# Interface changes in a minibinder against a Rhodobacterales DUF2087 domain-containing protein

Target sequence: MSRDLNALYIADLSAFARTLRDDLTGQGANPPGHQVMLGLIARAAGFRNYQQLRADASPPALSKAVARALRYFDDQGRLTSWPAQTRLQALCLWRFWAGLLPGRDYREAEISDALKDWHLFGDHVLLRRSLIDHRLMTRATDGSWYRRVEQAPPPEALAMIRADLRSRVT

Starting binder: DDEELLEELAELLMLLLGIDEKDADIRISEDKKRVRIKSKNARIYINFKNKLIYIEVEDDGYTEFEIFFS

The two are predicted to dock like this:
């Protein structure tokens, strides 16, 4: 089963809500089908249709750093080795950040299991610590919960996130 | 105000995704700035503190939106 992640910015939340309300009012009875639903979200976000959202919501063209960081992932989106450069480490971690659900409290074991599934060099502790050090994840002092830090990805991070899809931890 | 907009967005997104309130787990934070809605095949998370709307629909696959606003 494939994932299709759309990460985007909007300037005006009230306009988003107003456009969506107007479009749903004109839709008629009952919820729209999948394709129409995608189009309505895209219109609320300021795009003509879903196809434009997919093409135009993309970050700037891949930088050298993004291209290098992506080479550390296999064709299933698993991190194969840990880059030596801190900038590349940070870019790789954004893919793990995107794999976590927003607004979810995770137990440590759940984070550890997700990280074990997402990399190949057997050091989930390093990755968990790195997520916290880069302020992509936070935790309770006693370790009773871990949470994704909600923040808009910078353009290079968005490029990392959009280049591949991973299963989200529920 | 923010609370009214949050409630309207939650209602609009539930209508958009065909989520029936009786079939959904709806949780609203004490400060009324966060709403989480989970149904059989969809999830919605709205967070006005961190300025995020998240929408997940499971159909033939997963389609997800992470919408950031200012």
């Amino acid at each position: 089963m494939s994932r299709d992640l759309n990460a985007l910015y909007i300037a005006d939340l009230s306009a988003f809500a107003r456009t969506l309300r107007d479009d749903l009012t004109g839709q008629g009875a009952n919820p729209p089908g999948h394709q129409v639903m995608l189009g309505l979200i895209a219109r609320a976000a300021g795009f003509r249709n879903y196809q434009q959202l997919r093409a135009d919501a993309s970050p700037p063209a891949l930088s050298k750093a993004v291209a290098r960081a992506l080479r550390y992932f296999d064709d299933q989106g698993r991190l194969t080795s840990w880059p030596a450069q801190t900038r590349l480490q940070a870019l790789c971690l954004w893919r793990f950040w995107a794999g976590l659900l927003p607004g979810r409290d995770y137990r440590e074991a759940e984070i550890s299991d997700a990280l074990k599934d997402w990399h190949l060099f057997g050091d989930h502790v390093l990755l968990r610590r790195s997520l916290i050090d880069h302020r992509l994840m936070t935790r309770a002092t006693d370790g009773s919960w871990y949470r994704r830090v909600e923040q808009a990805p910078p353009p290079e991070a968005l490029a990392m996130i959009r280049a591949d899809l991973r299963s989200r931890v529920t | 105000d923010d609370e009214e907009l949050l409630e309207e967005l939650a209602e609009l997104l539930m209508l958009l995704l065909g989520i029936d309130e009786k079939d959904a787990d709806i949780r609203i934070s004490e400060d009324k700035k966060r709403v989480r809605i989970k149904s059989k095949n969809a999830r919605i998370y709205i967070n006005f503190k961190n300025k995020l709307i998240y929408i997940e629909v499971e159909d033939d696959g997963y389609t997800e939106f992470e919408i950031f606003f200012s």

All structures and binding effects here are computational predictions, not measurements.

## Helix 1 and the binder's sheet

The L5F/R43V/I55K mutant's predicted affinity falls sharply, and the starting design remains the current lead. Originally, binder Leu5 in helix 1 rests on target Leu13, while Arg43 in strand 3 and Ile55 in strand 4 graze target Leu101 and Ile41. The mutant cannot be placed reliably on the target. Lysine may be ill suited beside the nonpolar Ile41, but no change is isolated.

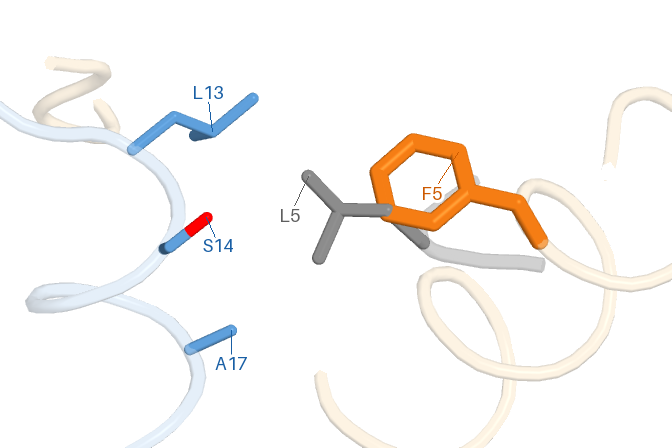
L5F, overlaid on the earlier pose near target Leu13, Ser14 and Ala17, with the old side chain gray, the new one orange and target residues blue. In every panel, a dashed line is a polar contact in that particular model; the text goes by what most predictions agree on, which may be fewer bonds.

Modelling places L52A/E64T above the current lead, and both changes are kept. Shortening binder residue 52, in strand 4, removes its contact with target Pro102. In strand 5, Thr64 gives up glutamate's salt bridge to target Arg3, but retains backbone pairing with target Asp4 and Asn6 and adds a hydrogen bond to the Asp4 backbone. Threonine favors β-strands and may steady this pairing, although either change could be responsible.

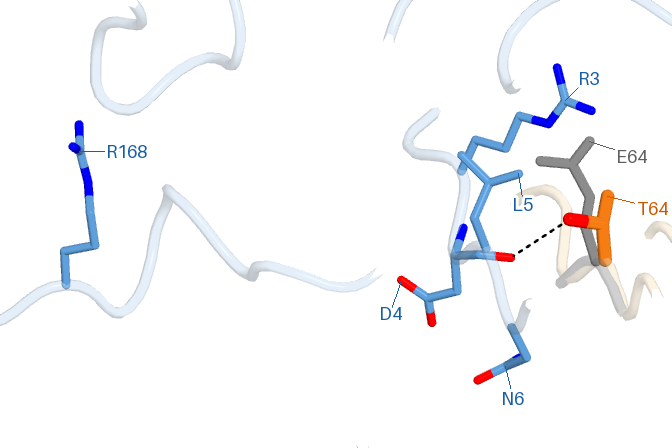
E64T beside target Arg3, Asp4, Leu5 and Asn6.

Y62L/S70Y is predicted to bind more loosely than the current lead. In binder strand 5, Leu62 lies against target Arg3 and still pairs with Asp4, but loses tyrosine's backbone bond to Ser2. At the binder's C-terminus, Tyr70 covers target Tyr9 and Ala11, where serine made little contact. The added packing brings no net benefit.

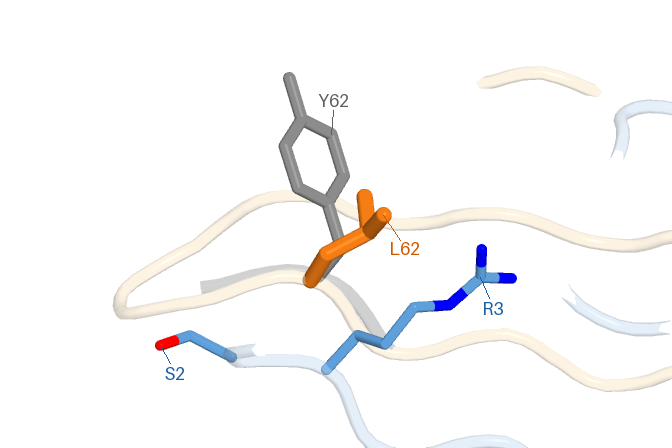
Y62L beside target Ser2 and Arg3.

Y62G/E66Q keeps computed binding steady and is not adopted. Binder Gly62 pairs with target Arg3 and Asp4 instead of Ser2 and Asp4, so losing the Ser2 bond need not be costly. Further along strand 5, Gln66 trades the salt bridge to target Arg148 for hydrogen bonds to Arg148 and the Ala98 backbone. It also removes a negative charge near target Glu150, which may compensate.

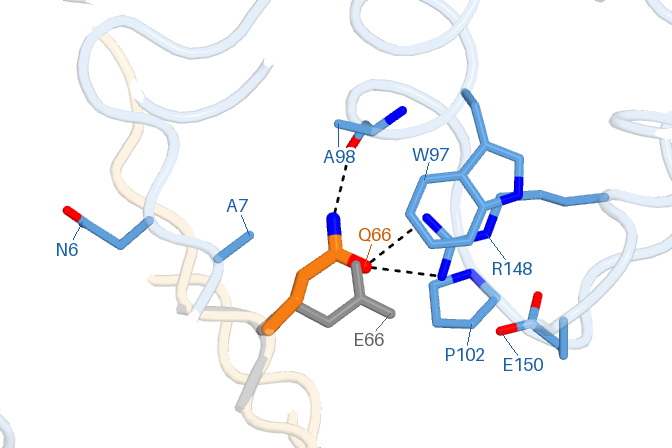
E66Q near target Ala98, Arg148 and Glu150.

The I53S mutant is expected to bind more weakly than the current lead. Binder Ile53, in strand 4, only brushes target Leu13 and Phe16, and serine makes no lasting contact. Binder Ile55 also leaves target Ile41, and hydrogen bonds to target Ser2 and Asp4 are lost. The isoleucine may therefore support the sheet that presents these residues.

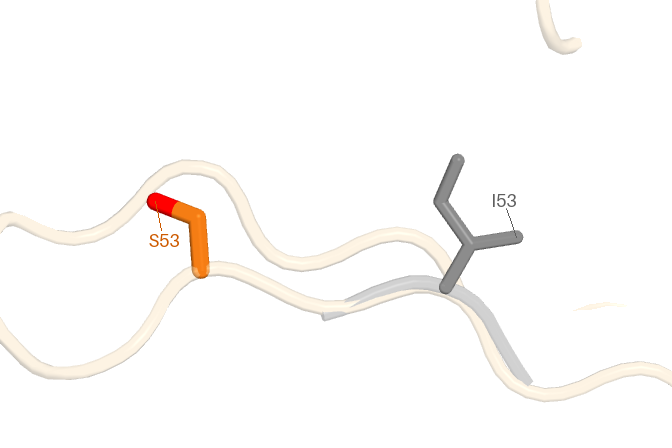
I53S, with the old binder overlaid on the new pose and no target residue close enough to draw.

Against the current lead, L5Y/E56D/F68Q loses heavily on predicted affinity. Binder Tyr5 stays on target Leu13 and bonds to its backbone, while Asp56 in strand 4 loses glutamate's faint contacts with target Arg3 and Leu101. In strand 5, Gln68 keeps its backbone pairing and touches target Tyr9 and Leu158, but abandons Trp97, Ala152 and Pro153. A polar amide plausibly suits that nonpolar patch poorly. Helix 1 also loses contacts with target Phe16, Ala17 and Arg21.

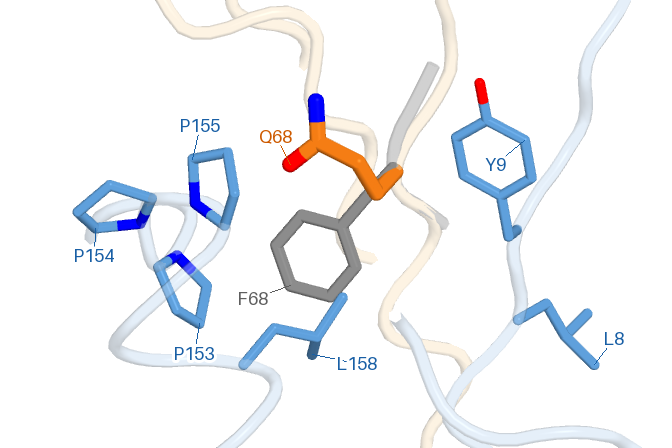
F68Q near target Tyr9, Pro153 and Leu158, with the old binder overlaid on the new pose.

## Strands 3 and 4 and the C-terminal loop

The E56R mutant's predicted affinity increases, making it the current lead. Binder Arg56 only skims target Gly99 and Leu101, much as glutamate skimmed Arg3 and Leu101, while binder Arg43 settles onto Leu101. These contacts explain little, though removing a negative charge beside this loop may help.

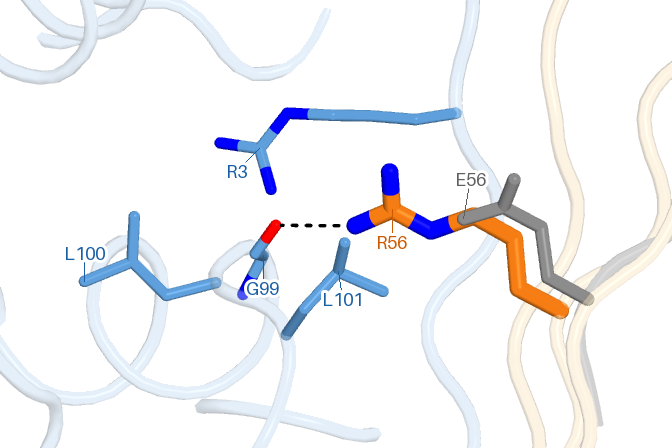
E56R near target Arg3, Gly99, Leu100 and Leu101.

Calculations rank R43Y/V57A/F69W above the current lead, and all three changes are carried forward. Binder Tyr43 keeps the contact with target Leu101, adds a hydrogen bond to the Pro102 backbone and removes a positive charge near Arg104. Ala57, in strand 4, still meets target Met37. Trp69, in the C-terminal loop, holds target Leu13 but not Ile10. Tyrosine offers the clearest chemical rationale, but its contribution is not isolated.

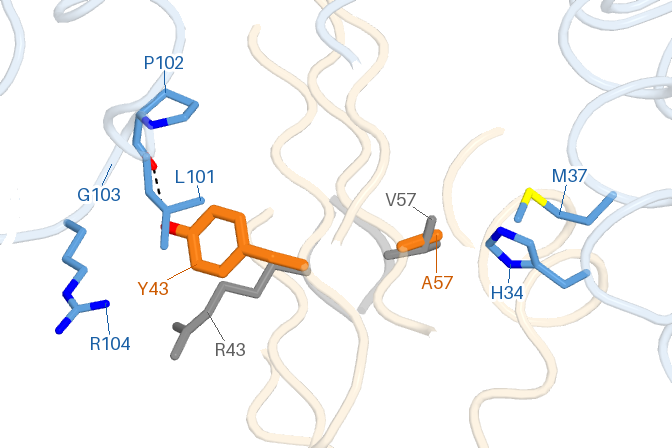
R43Y and V57A near target Met37, Leu101, Pro102 and Arg104.

## Helix 1 and strand 5

L5E/F68L is predicted to bind much like the current lead, which stays. Binder Glu5 loses target Leu13, whereas Leu68 preserves phenylalanine's backbone pairing and its contacts with target Tyr9, Ala152 and Pro153. A nonpolar side chain at 68 thus appears sufficient without a ring. Helix 1 sheds the same Phe16, Ala17 and Arg21 contacts as in the F68Q-containing mutant, so those losses probably do not explain that earlier drop.

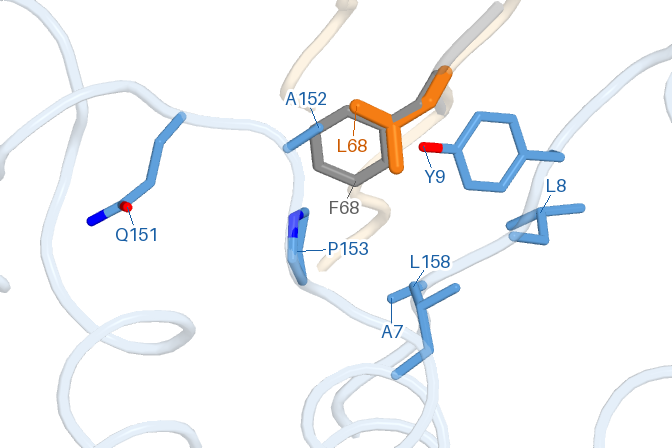
F68L beside target Tyr9, Ala152 and Pro153.

E8K/L13Y/N47K lowers modelled binding steeply, and no dependable complex emerges. In the current lead, binder Glu8 forms a salt bridge with target Arg21, binder Leu13 just reaches target Leu20, and Asn47 in strand 3 lies near target Glu150. Lysine at 8 could repel Arg21, and tyrosine at 13 could crowd the helix, but these effects cannot be separated.

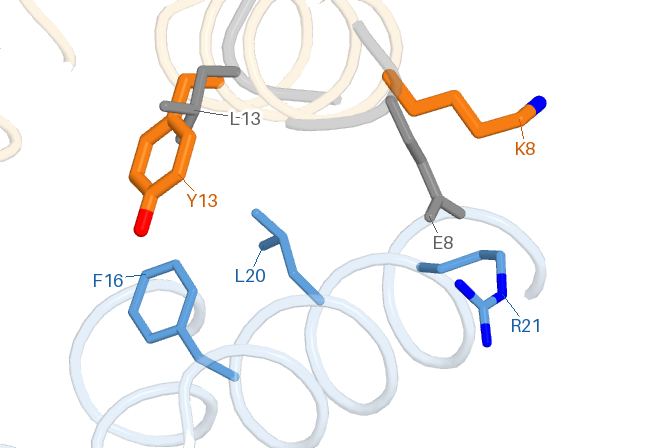
E8K and L13Y, overlaid on the earlier pose near target Phe16, Leu20 and Arg21.

G18A/E66D is expected to show weaker binding than the current lead. Binder Ala18, in the loop after helix 1, turns a marginal contact with target Pro31 into a firmer one. Asp66 retains both backbone pairing and the salt bridge to target Arg148. However, binder Tyr54, Ile55 and Ala57 lose their hold on target Leu101, Ile41 and Met37, respectively, suggesting that one or both changes shift strand 4.

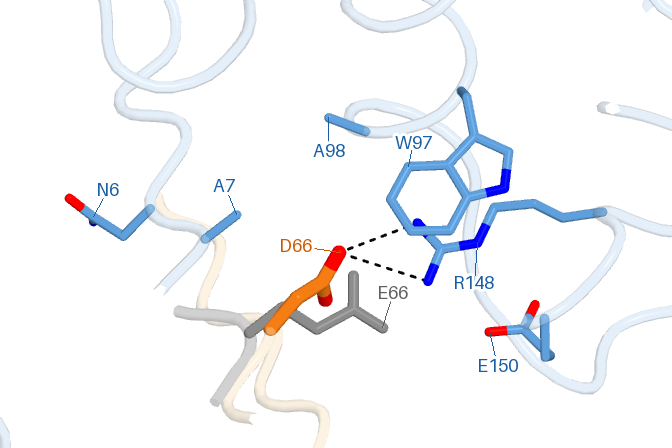
E66D near target Ala7, Arg148 and Glu150.

Against the current lead, L15M/F65Y/E66F loses by a wide margin on predicted affinity. Binder Met15, in helix 1, retains the contact with target Leu24. Tyr65, in strand 5, hydrogen-bonds to the target Leu38 backbone but loses Tyr50 and Leu53. Phe66 gains nonpolar contacts, including target Trp97, at the expense of the Arg148 salt bridge. A hydroxyl in a largely hydrophobic pocket and the lack of a polar partner for Arg148 are both plausible costs.

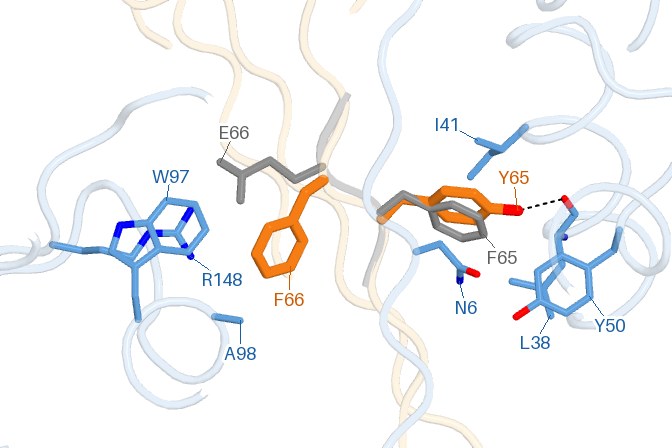
F65Y and E66F near target Leu38, Ile41, Tyr50, Trp97 and Arg148.

## The face against target Leu101 and Pro102

The Y45W mutant's predicted affinity is maintained, and the current lead is unchanged. In binder strand 3, tryptophan covers target Pro102 and Gly103 just as tyrosine does. The larger ring finds no further partner.

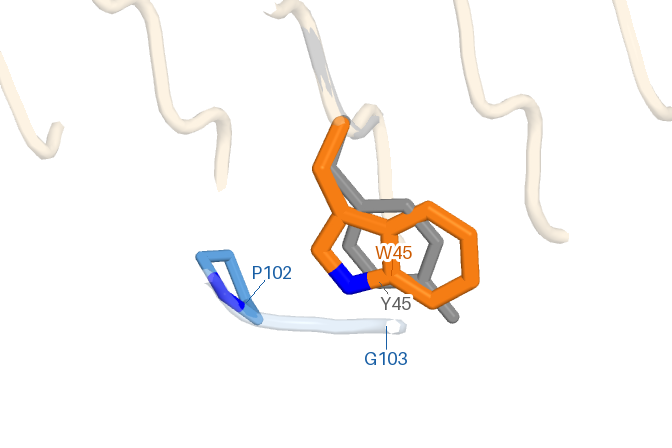
Y45W beside target Pro102 and Gly103.

Modelling puts Y54R below the current lead. Binder Tyr54, in strand 4, lies across target Leu101 and Pro102. Arginine keeps Pro102 and bonds to the target Ala98 and Leu100 backbones, but loses Leu101 and brings positive charge near target Arg148. The new bonds apparently do not offset these costs.

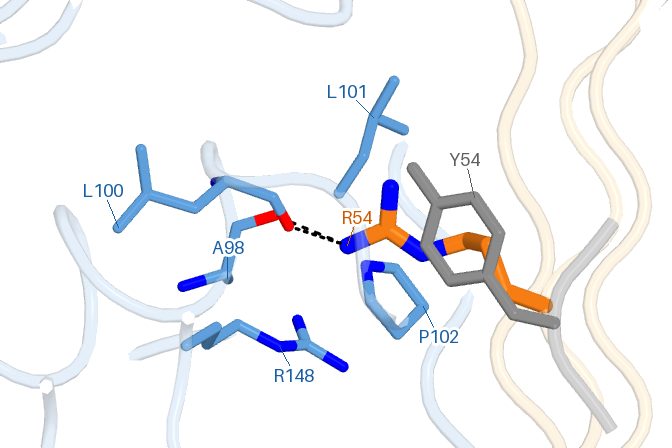
Y54R near target Ala98, Leu100, Leu101, Pro102 and Arg148.

Y54K is also predicted to bind more loosely than the current lead. The binder's lysine reaches the target Ala98 backbone and keeps Pro102, but again gives up Leu101 and approaches Arg148. Both results suggest that this site prefers an uncharged ring to a cation.

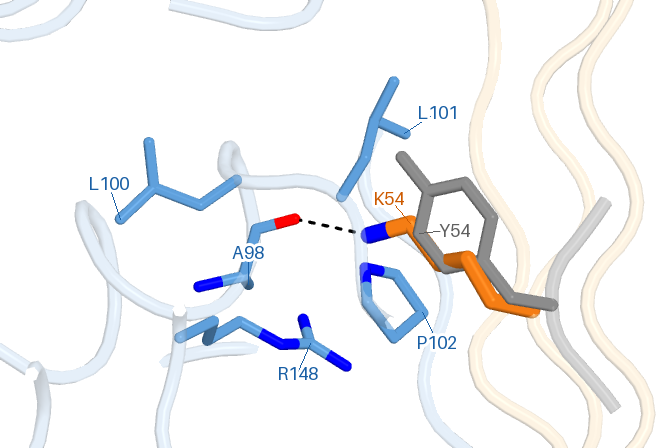
Y54K near target Ala98, Leu101, Pro102 and Arg148.

R56Q leaves computed binding about level with the current lead and is not kept. Binder Arg56 now rests on target Leu101, which glutamine only grazes. Since a neutral residue performs as well, the earlier gain from E56R more likely reflects removing glutamate than adding positive charge.

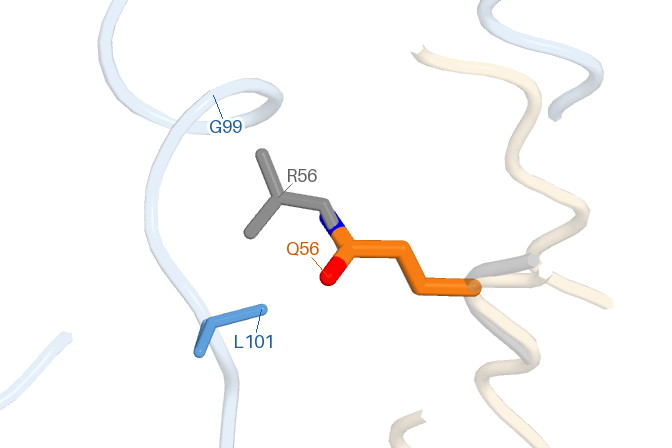
R56Q beside target Gly99 and Leu101.

## Helix 1 and the loop before strand 5

L15F/D59E is expected to bind on par with the current lead, which is retained. Binder Phe15 extends from target Leu24 to Ala29, Asn30 and Pro31, while Glu59 meets target His34 as aspartate does. Binder Ala57 loses target Met37, and the broader contact at 15 yields no net gain.

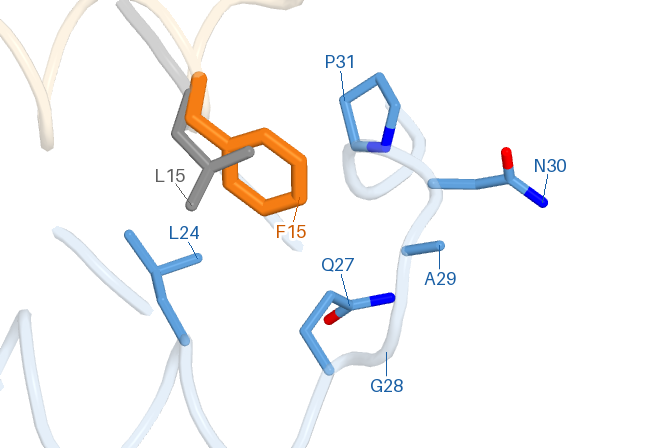
L15F near target Leu24, Ala29, Asn30 and Pro31.

## The complete interface

The best design carries R43Y, L52A, E56R, V57A, E64T and F69W. It has a confidently modelled interface and is predicted to bind far better than the starting design.

Final binder: DDEELLEELAELLMLLLGIDEKDADIRISEDKKRVRIKSKNAYIYINFKNKAIYIRAEDDGYTTFEIFWS

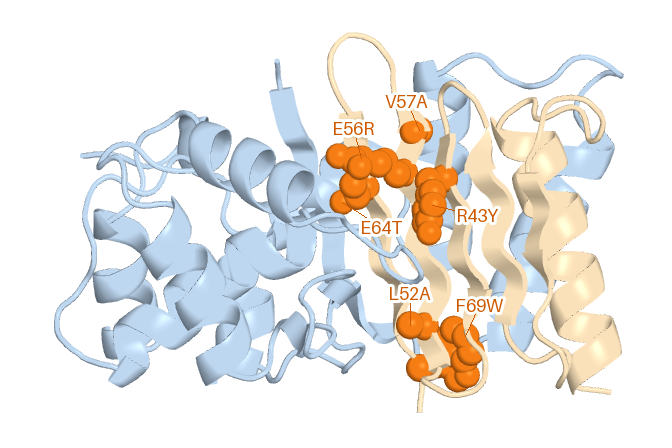
The final complex, with the target pale blue, the binder pale orange and side chains that differ from the start as orange spheres.

The predictions favor a binder whose strand 5 pairs with the target's N-terminal strand through the backbones of residues 62, 64, 66 and 68. The best combination has threonine at 64, phenylalanine at 65 against target Leu38, Ile41, Tyr50 and Leu53, and isoleucine at 67. Position 66 appears to suit glutamate or glutamine facing target Arg148, and 68 a nonpolar side chain.

On helix 1, binder leucines 9, 12 and 16 cover the target's hydrophobic helical surface, although they were never varied, and Glu8 pairs with target Arg21. Against the target's Leu101–Gly103 loop, the predictions favor aromatic residues at binder positions 43, 45 and 54, with arginine or glutamine at 56.

They disfavor a positive charge at binder position 54, serine at 53 and glutamate at 56. Lysine at 8 or 55, tyrosine at 65, aspartate or phenylalanine at 66 and glutamine at 68 are suspect, but occur only alongside other changes. Larger rings at 15 or 45 show no predicted advantage.